User: My target is an archaeal deoxycytidine deaminase: MFEPGSVVAEHITPVSEAQVQPNGVDLTAAAIYEQTEPGRIGTDGKTVGDRREIDADEGVFALAPGAYVLQYTETVHIPDGHVGFIYPRSSLMRNSCMLHTAVWDAGYEGKGEGLLEVHHEIEIEEDARVGQIVLADADHDDTYEGGYQGERIE

My starting minibinder is: QYYNNEEYLERMRRRLQRSLRFLRNGPSADSENDNPAARRLRARRAGESLAERLARARRRARRLYNRLRRYLSGDGSDDDDDDFDDFLRRLRR

How does it sit?

Expert: Three arginine-rich helices meet acidic target loops and strands, while binder A37 and L41 rest around target A62. All structures and binding effects here are computed, not measured.

User: What do binder mutations N35K, R44H and R56H do to binding?

Expert: N35 hydrogen-bonds to target A62's backbone; R44 and R56 pair with target E123 and E58. Predicted binding weakens sharply. No reliable pose emerges, possibly because mostly neutral histidines cannot sustain those salt bridges.

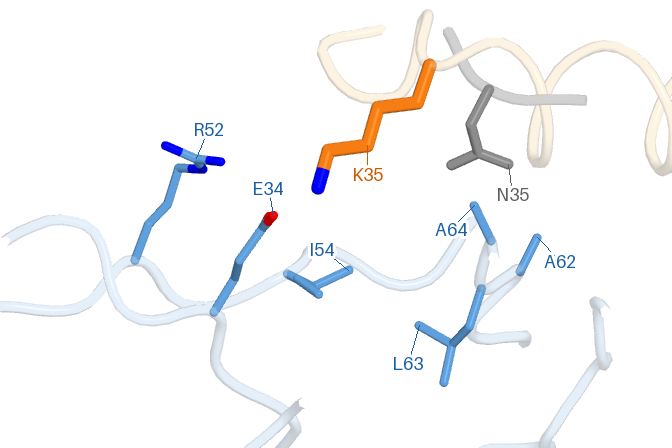
N35K overlaid on the earlier pose (old side chain gray, new orange), with target A62 and A64 in blue. Throughout, dashed lines are the polar contacts of just the one model drawn; some don't hold up in repeat predictions, and the text doesn't count them.

User: How does affinity change with N5D, E32T and N33S?

Expert: N5 grazes target K111, E32 has no steady partner, and N33 hydrogen-bonds to target D55's backbone. Predicted affinity holds steady. D5 gains a salt bridge to K111, perhaps offsetting the lost D55 bond.

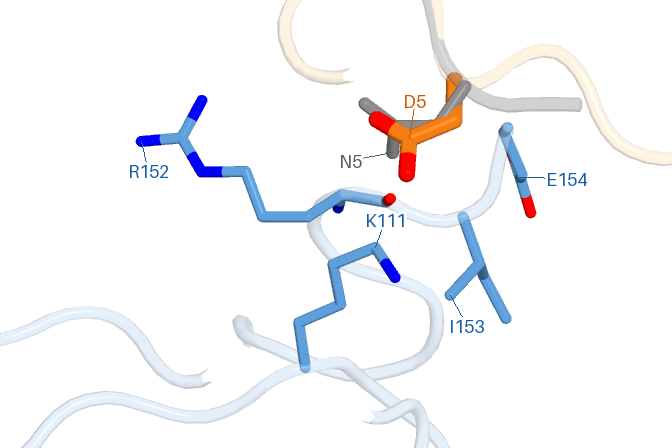
N5D near target K111 and I153.

User: What's the effect of N5D, S31A and R45L?

Expert: N5 and S31 brush target K111 and D57; R45 bonds to the target's D57–E58 backbone and E58's carboxylate. The prediction: positive. D5 pairs with K111 and L45 lies against E58. Leucine may suit that side chain's nonpolar stem, though no mutation is isolated. All three carry forward.

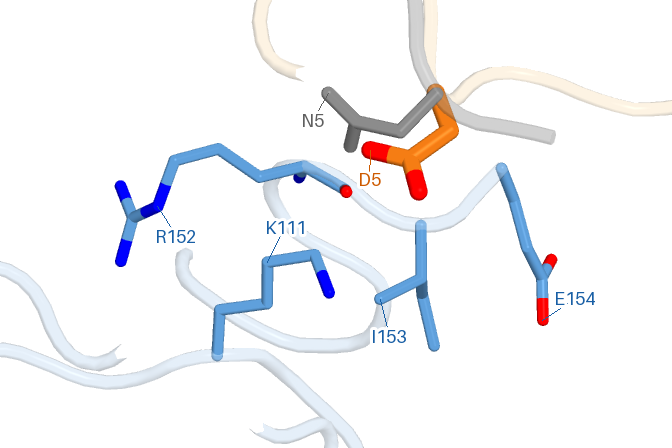
N5D beside target K111 and I153.

User: What do N4S, D5N and R67Q do?

Expert: N4 shares a backbone hydrogen bond with target E154; D5 and R67 pair with target K111 and D127. Predicted binding holds steady. All three bonds disappear, but binder R63 picks up D127, possibly compensating.

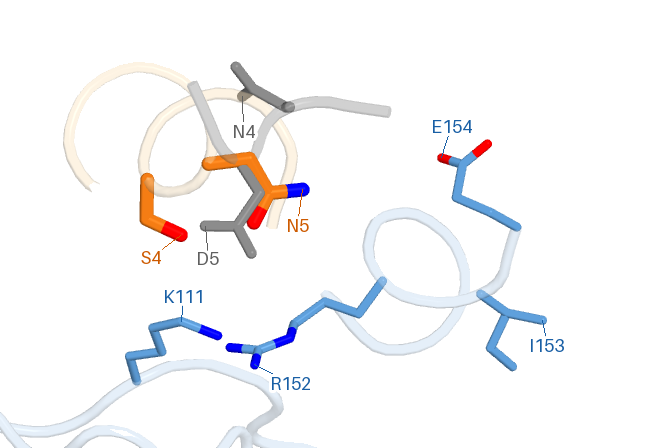
D5N and N4S near target K111 and E154.

User: Describe the affinity change from R14N, P36N and R53H.

Expert: R14 and R53 pair with target E53 and E58; P36 has no lasting contact. Predicted affinity falls steeply. No dependable pose remains, plausibly because two salt bridges are removed.

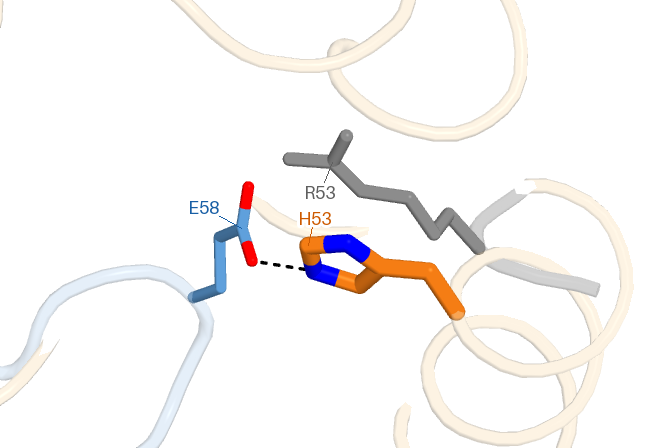
R53H near target E58.

User: What's the effect of N4I and R15W?

Expert: N4 bonds to target E154; R15 bonds to target A30's backbone and pairs with target E53 and E126. The prediction is strongly negative. The binder shifts and I4 loses contact. W15 still hydrogen-bonds to E126, but probably cannot replace arginine's charge.

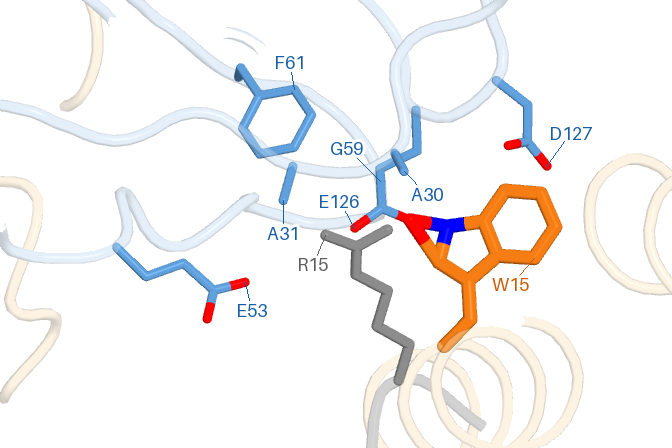
R15W near target A30, E53 and E126.

User: What do E7D, A37L and R60M do?

Expert: E7 hydrogen-bonds to target Y33, A37 nestles against target A62, L63 and E121, and R60 pairs with target E126. Predicted binding weakens greatly. The pose moves, and D7 and M60 lose those bonds. L37 trades A62 for target A64, perhaps because it is too bulky.

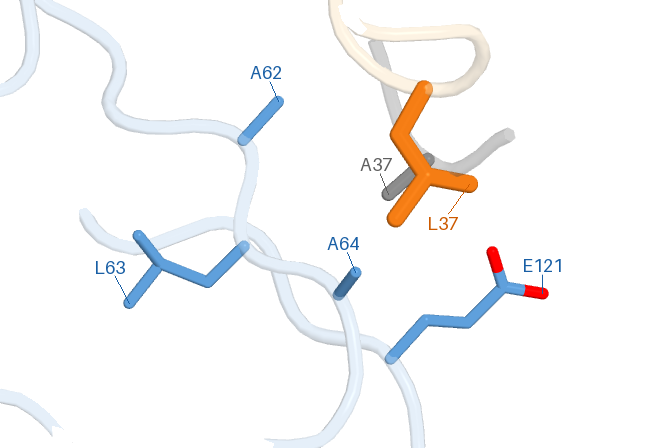
A37L near target A62, L63, A64 and E121.

User: How does affinity respond to N33R, A37N and L45N?

Expert: N33 bonds to target D55, A37 sits against target A62, and L45 against target E58. Predicted affinity plunges. No convincing pose forms; polar asparagines may suit these packing sites poorly.

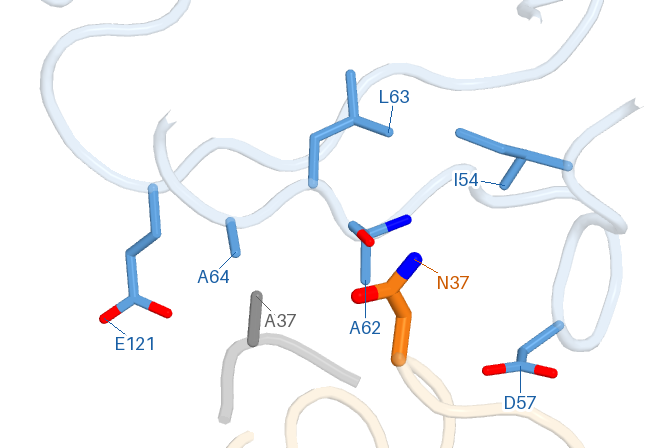
A37N overlaid on the earlier pose, near target A62, L63 and E121.

User: What's the effect of E32T, R40I and R53S?

Expert: E32 skims target D57; R40 and R53 pair with target E121 and E58. The prediction is very negative. The binder's placement becomes uncertain, probably because uncharged replacements abandon two acidic partners.

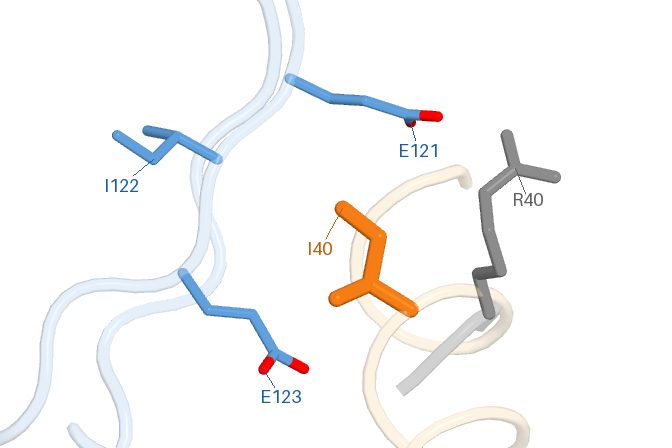
R40I near target E121 and E123.

User: What do E32T and R67N do?

Expert: E32 lightly touches target D57, and R67 pairs with target D127. Predicted binding strengthens. T32 hydrogen-bonds to target D55, while N67 loses contact. Removing a negative charge beside this acidic loop may help. Both mutations join the best design so far.

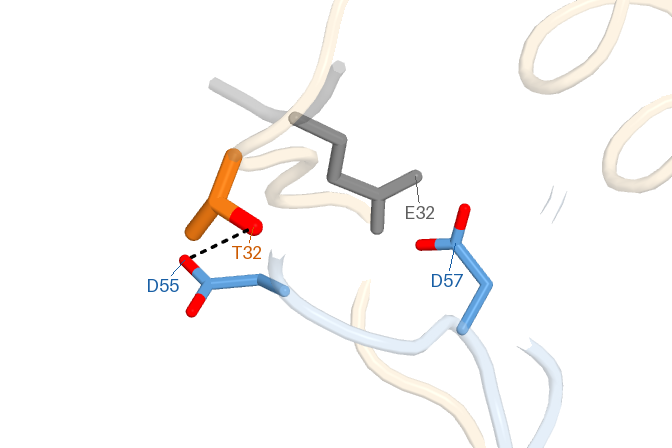
E32T near target D55 and D57.

User: Describe the affinity change from Y3E, R15N and N33S.

Expert: Y3 has no steady partner, R15 engages target A30, E126 and D127, and N33 now only grazes target I54 and D55. Predicted affinity falls sharply. The binder shifts and N15 scarcely reaches E126, suggesting asparagine lacks the necessary length and charge.

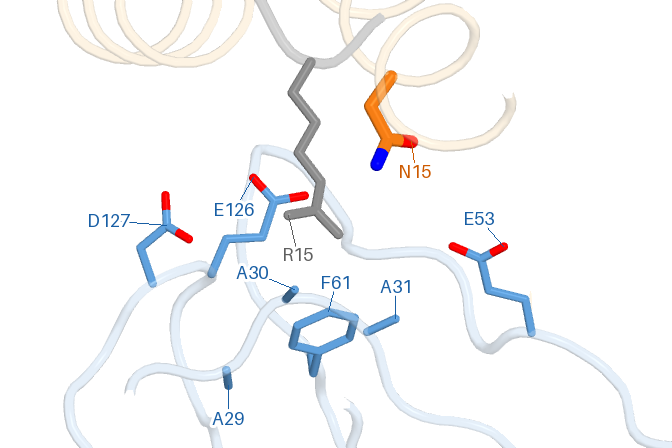
R15N near target A30, E126 and D127.

User: What's the effect of S19A, N33S and L68I?

Expert: S19 and L68 lack stable contacts; N33 brushes target D55. The prediction: neutral. S33 hydrogen-bonds to D55's backbone, but binder N35 loses its bond to target A62, perhaps an even trade.

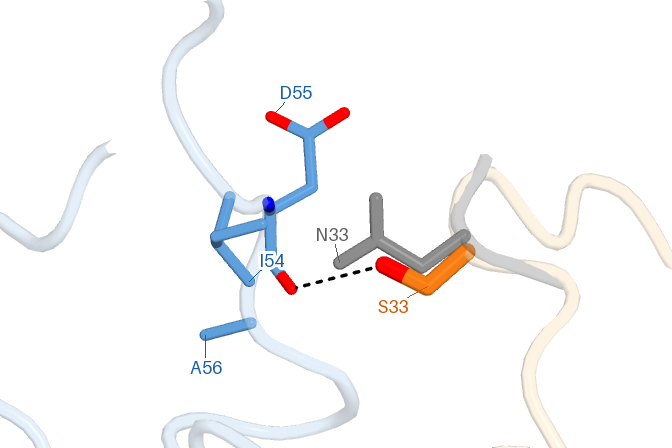
N33S near target I54 and D55.

User: What do M12K and R15N do?

Expert: M12 skims target D127; R15 holds target A30, E126 and D127. Predicted binding weakens greatly. K12 pairs with D127 and N15 hydrogen-bonds to E126, apparently too little to replace arginine's network.

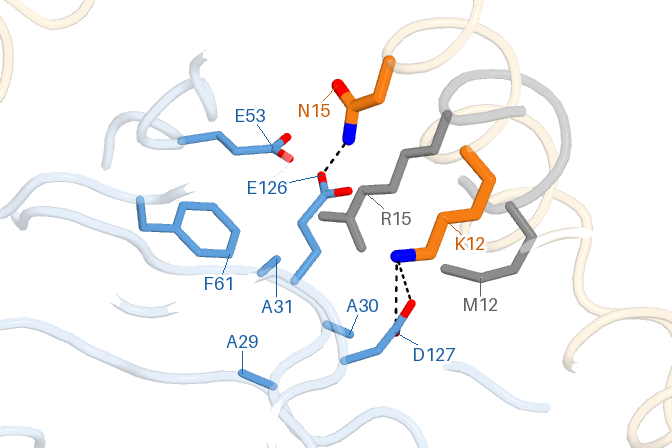
R15N and M12K near target E126 and D127.

User: How does affinity change with M12K, Q17R and N33S?

Expert: M12 and N33 graze target D127 and D55; Q17 has no regular partner. Predicted affinity rises. K12 pairs with D127, S33 bonds to D55's backbone, and binder E7 gains target K111. With R15 intact, extra positive charge plausibly suits this acidic surface, although R17 makes no steady contact. All three carry forward.

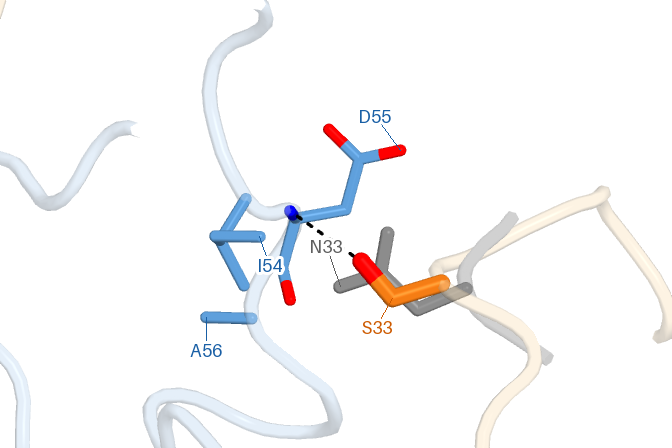
N33S beside target I54, D55 and A56.

User: What's the effect of F22V, A29S and L45R?

Expert: F22 and L45 rest against target E58; binder A29 has no lasting contact. The prediction is negative. R45 bonds to the target's D57–E58 backbone and pairs with D57, but V22 loses contact. Lost packing may outweigh the new bonds.

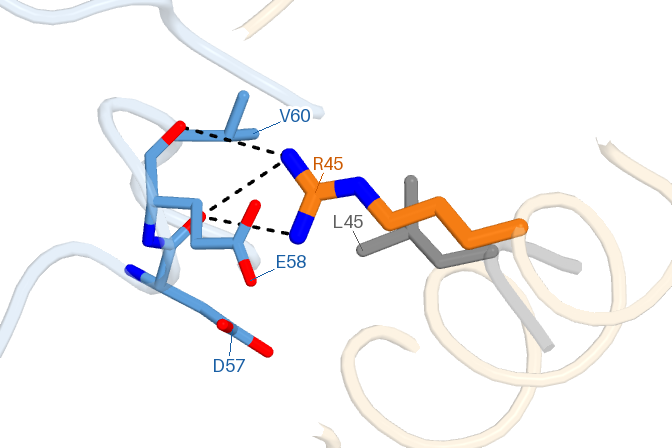
L45R near target D57 and E58.

User: What do R15N, R39E and G47K do?

Expert: Of these, only R15 steadily touches the target, at A30, E126 and D127. Predicted binding weakens sharply. In a shifted pose, N15 keeps only a hydrogen bond to E126, again implicating the loss of arginine.

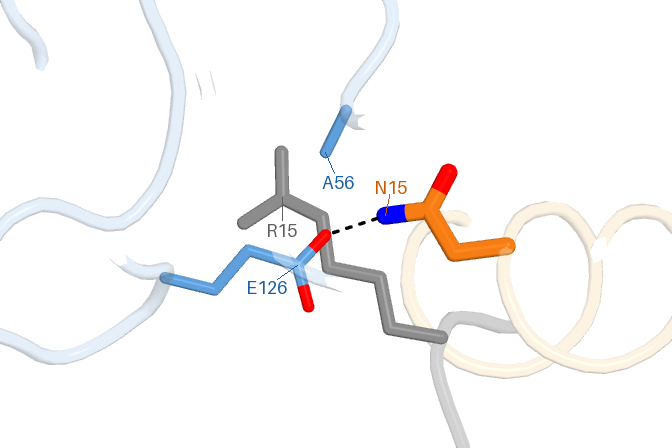
R15N near target A56 and E126, with the old binder overlaid on the new pose.

User: Describe the affinity change from R15K, R18N and L41V.

Expert: R15 has those same partners, R18 brushes target E126, and L41 lies against target V60 and A62. Predicted affinity falls steeply, with no trustworthy pose. Lysine may miss arginine's hydrogen bonds, or valine leucine's reach; this round cannot separate the causes.

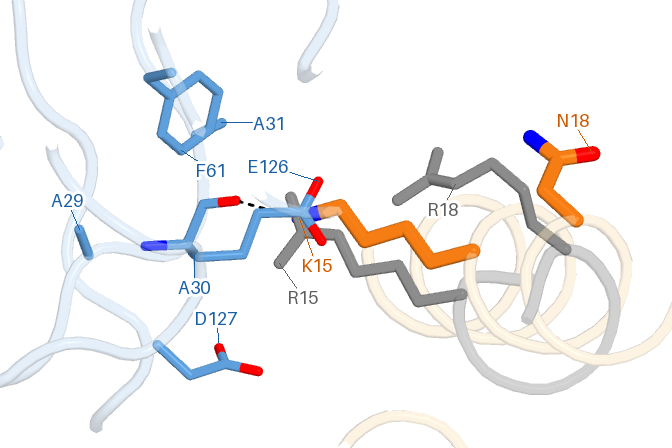
R15K and R18N near target A30, E126 and D127.

User: Which design is best overall?

Expert: The one carrying N5D, M12K, Q17R, S31A, E32T, N33S, R45L and R67N: QYYNDEEYLERKRRRLRRSLRFLRNGPSADATSDNPAARRLRARLAGESLAERLARARRRARRLYNNLRRYLSGDGSDDDDDDFDDFLRRLRR

It is predicted to bind far better than the start, with a confidently modelled interface.

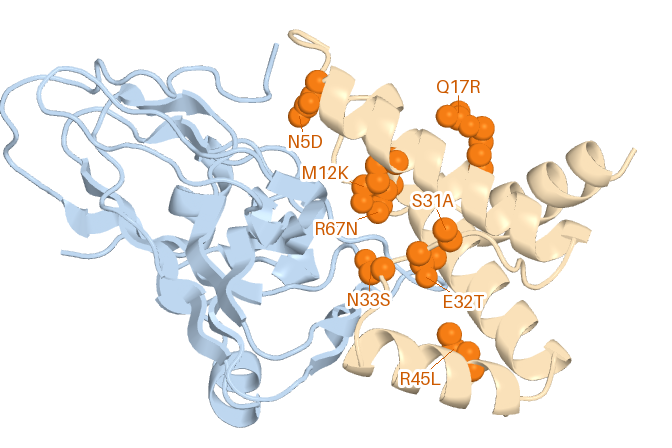
The final complex, with the target pale blue, the binder pale orange and mutated side chains as orange spheres.

User: What does this target want from a binder?

Expert: The predictions favor long, positive side chains facing its acidic residues. Binder R15 stands out, reaching target A30, E126 and D127: every variant replacing it fares far worse. Binder R40 and R44 meet target E121 and E123, binder R53 and R56 meet target E58, and binder R11 and K12 meet target E53 and D127. The charges reverse at target K111, which takes binder D5 and E7.

They also favor nonpolar packing, with the binder's small A37 and longer L41 against target A62, and its F22 and L45 against target E58. Short polar residues at binder 32, 33 and 35 supply hydrogen bonds.

The predictions argue against stripping arginine from binder 15 or 53, enlarging 37 or shrinking 22, whereas the salt bridge at 67 appears dispensable. Because the mutations come in groups, each preference remains an inference.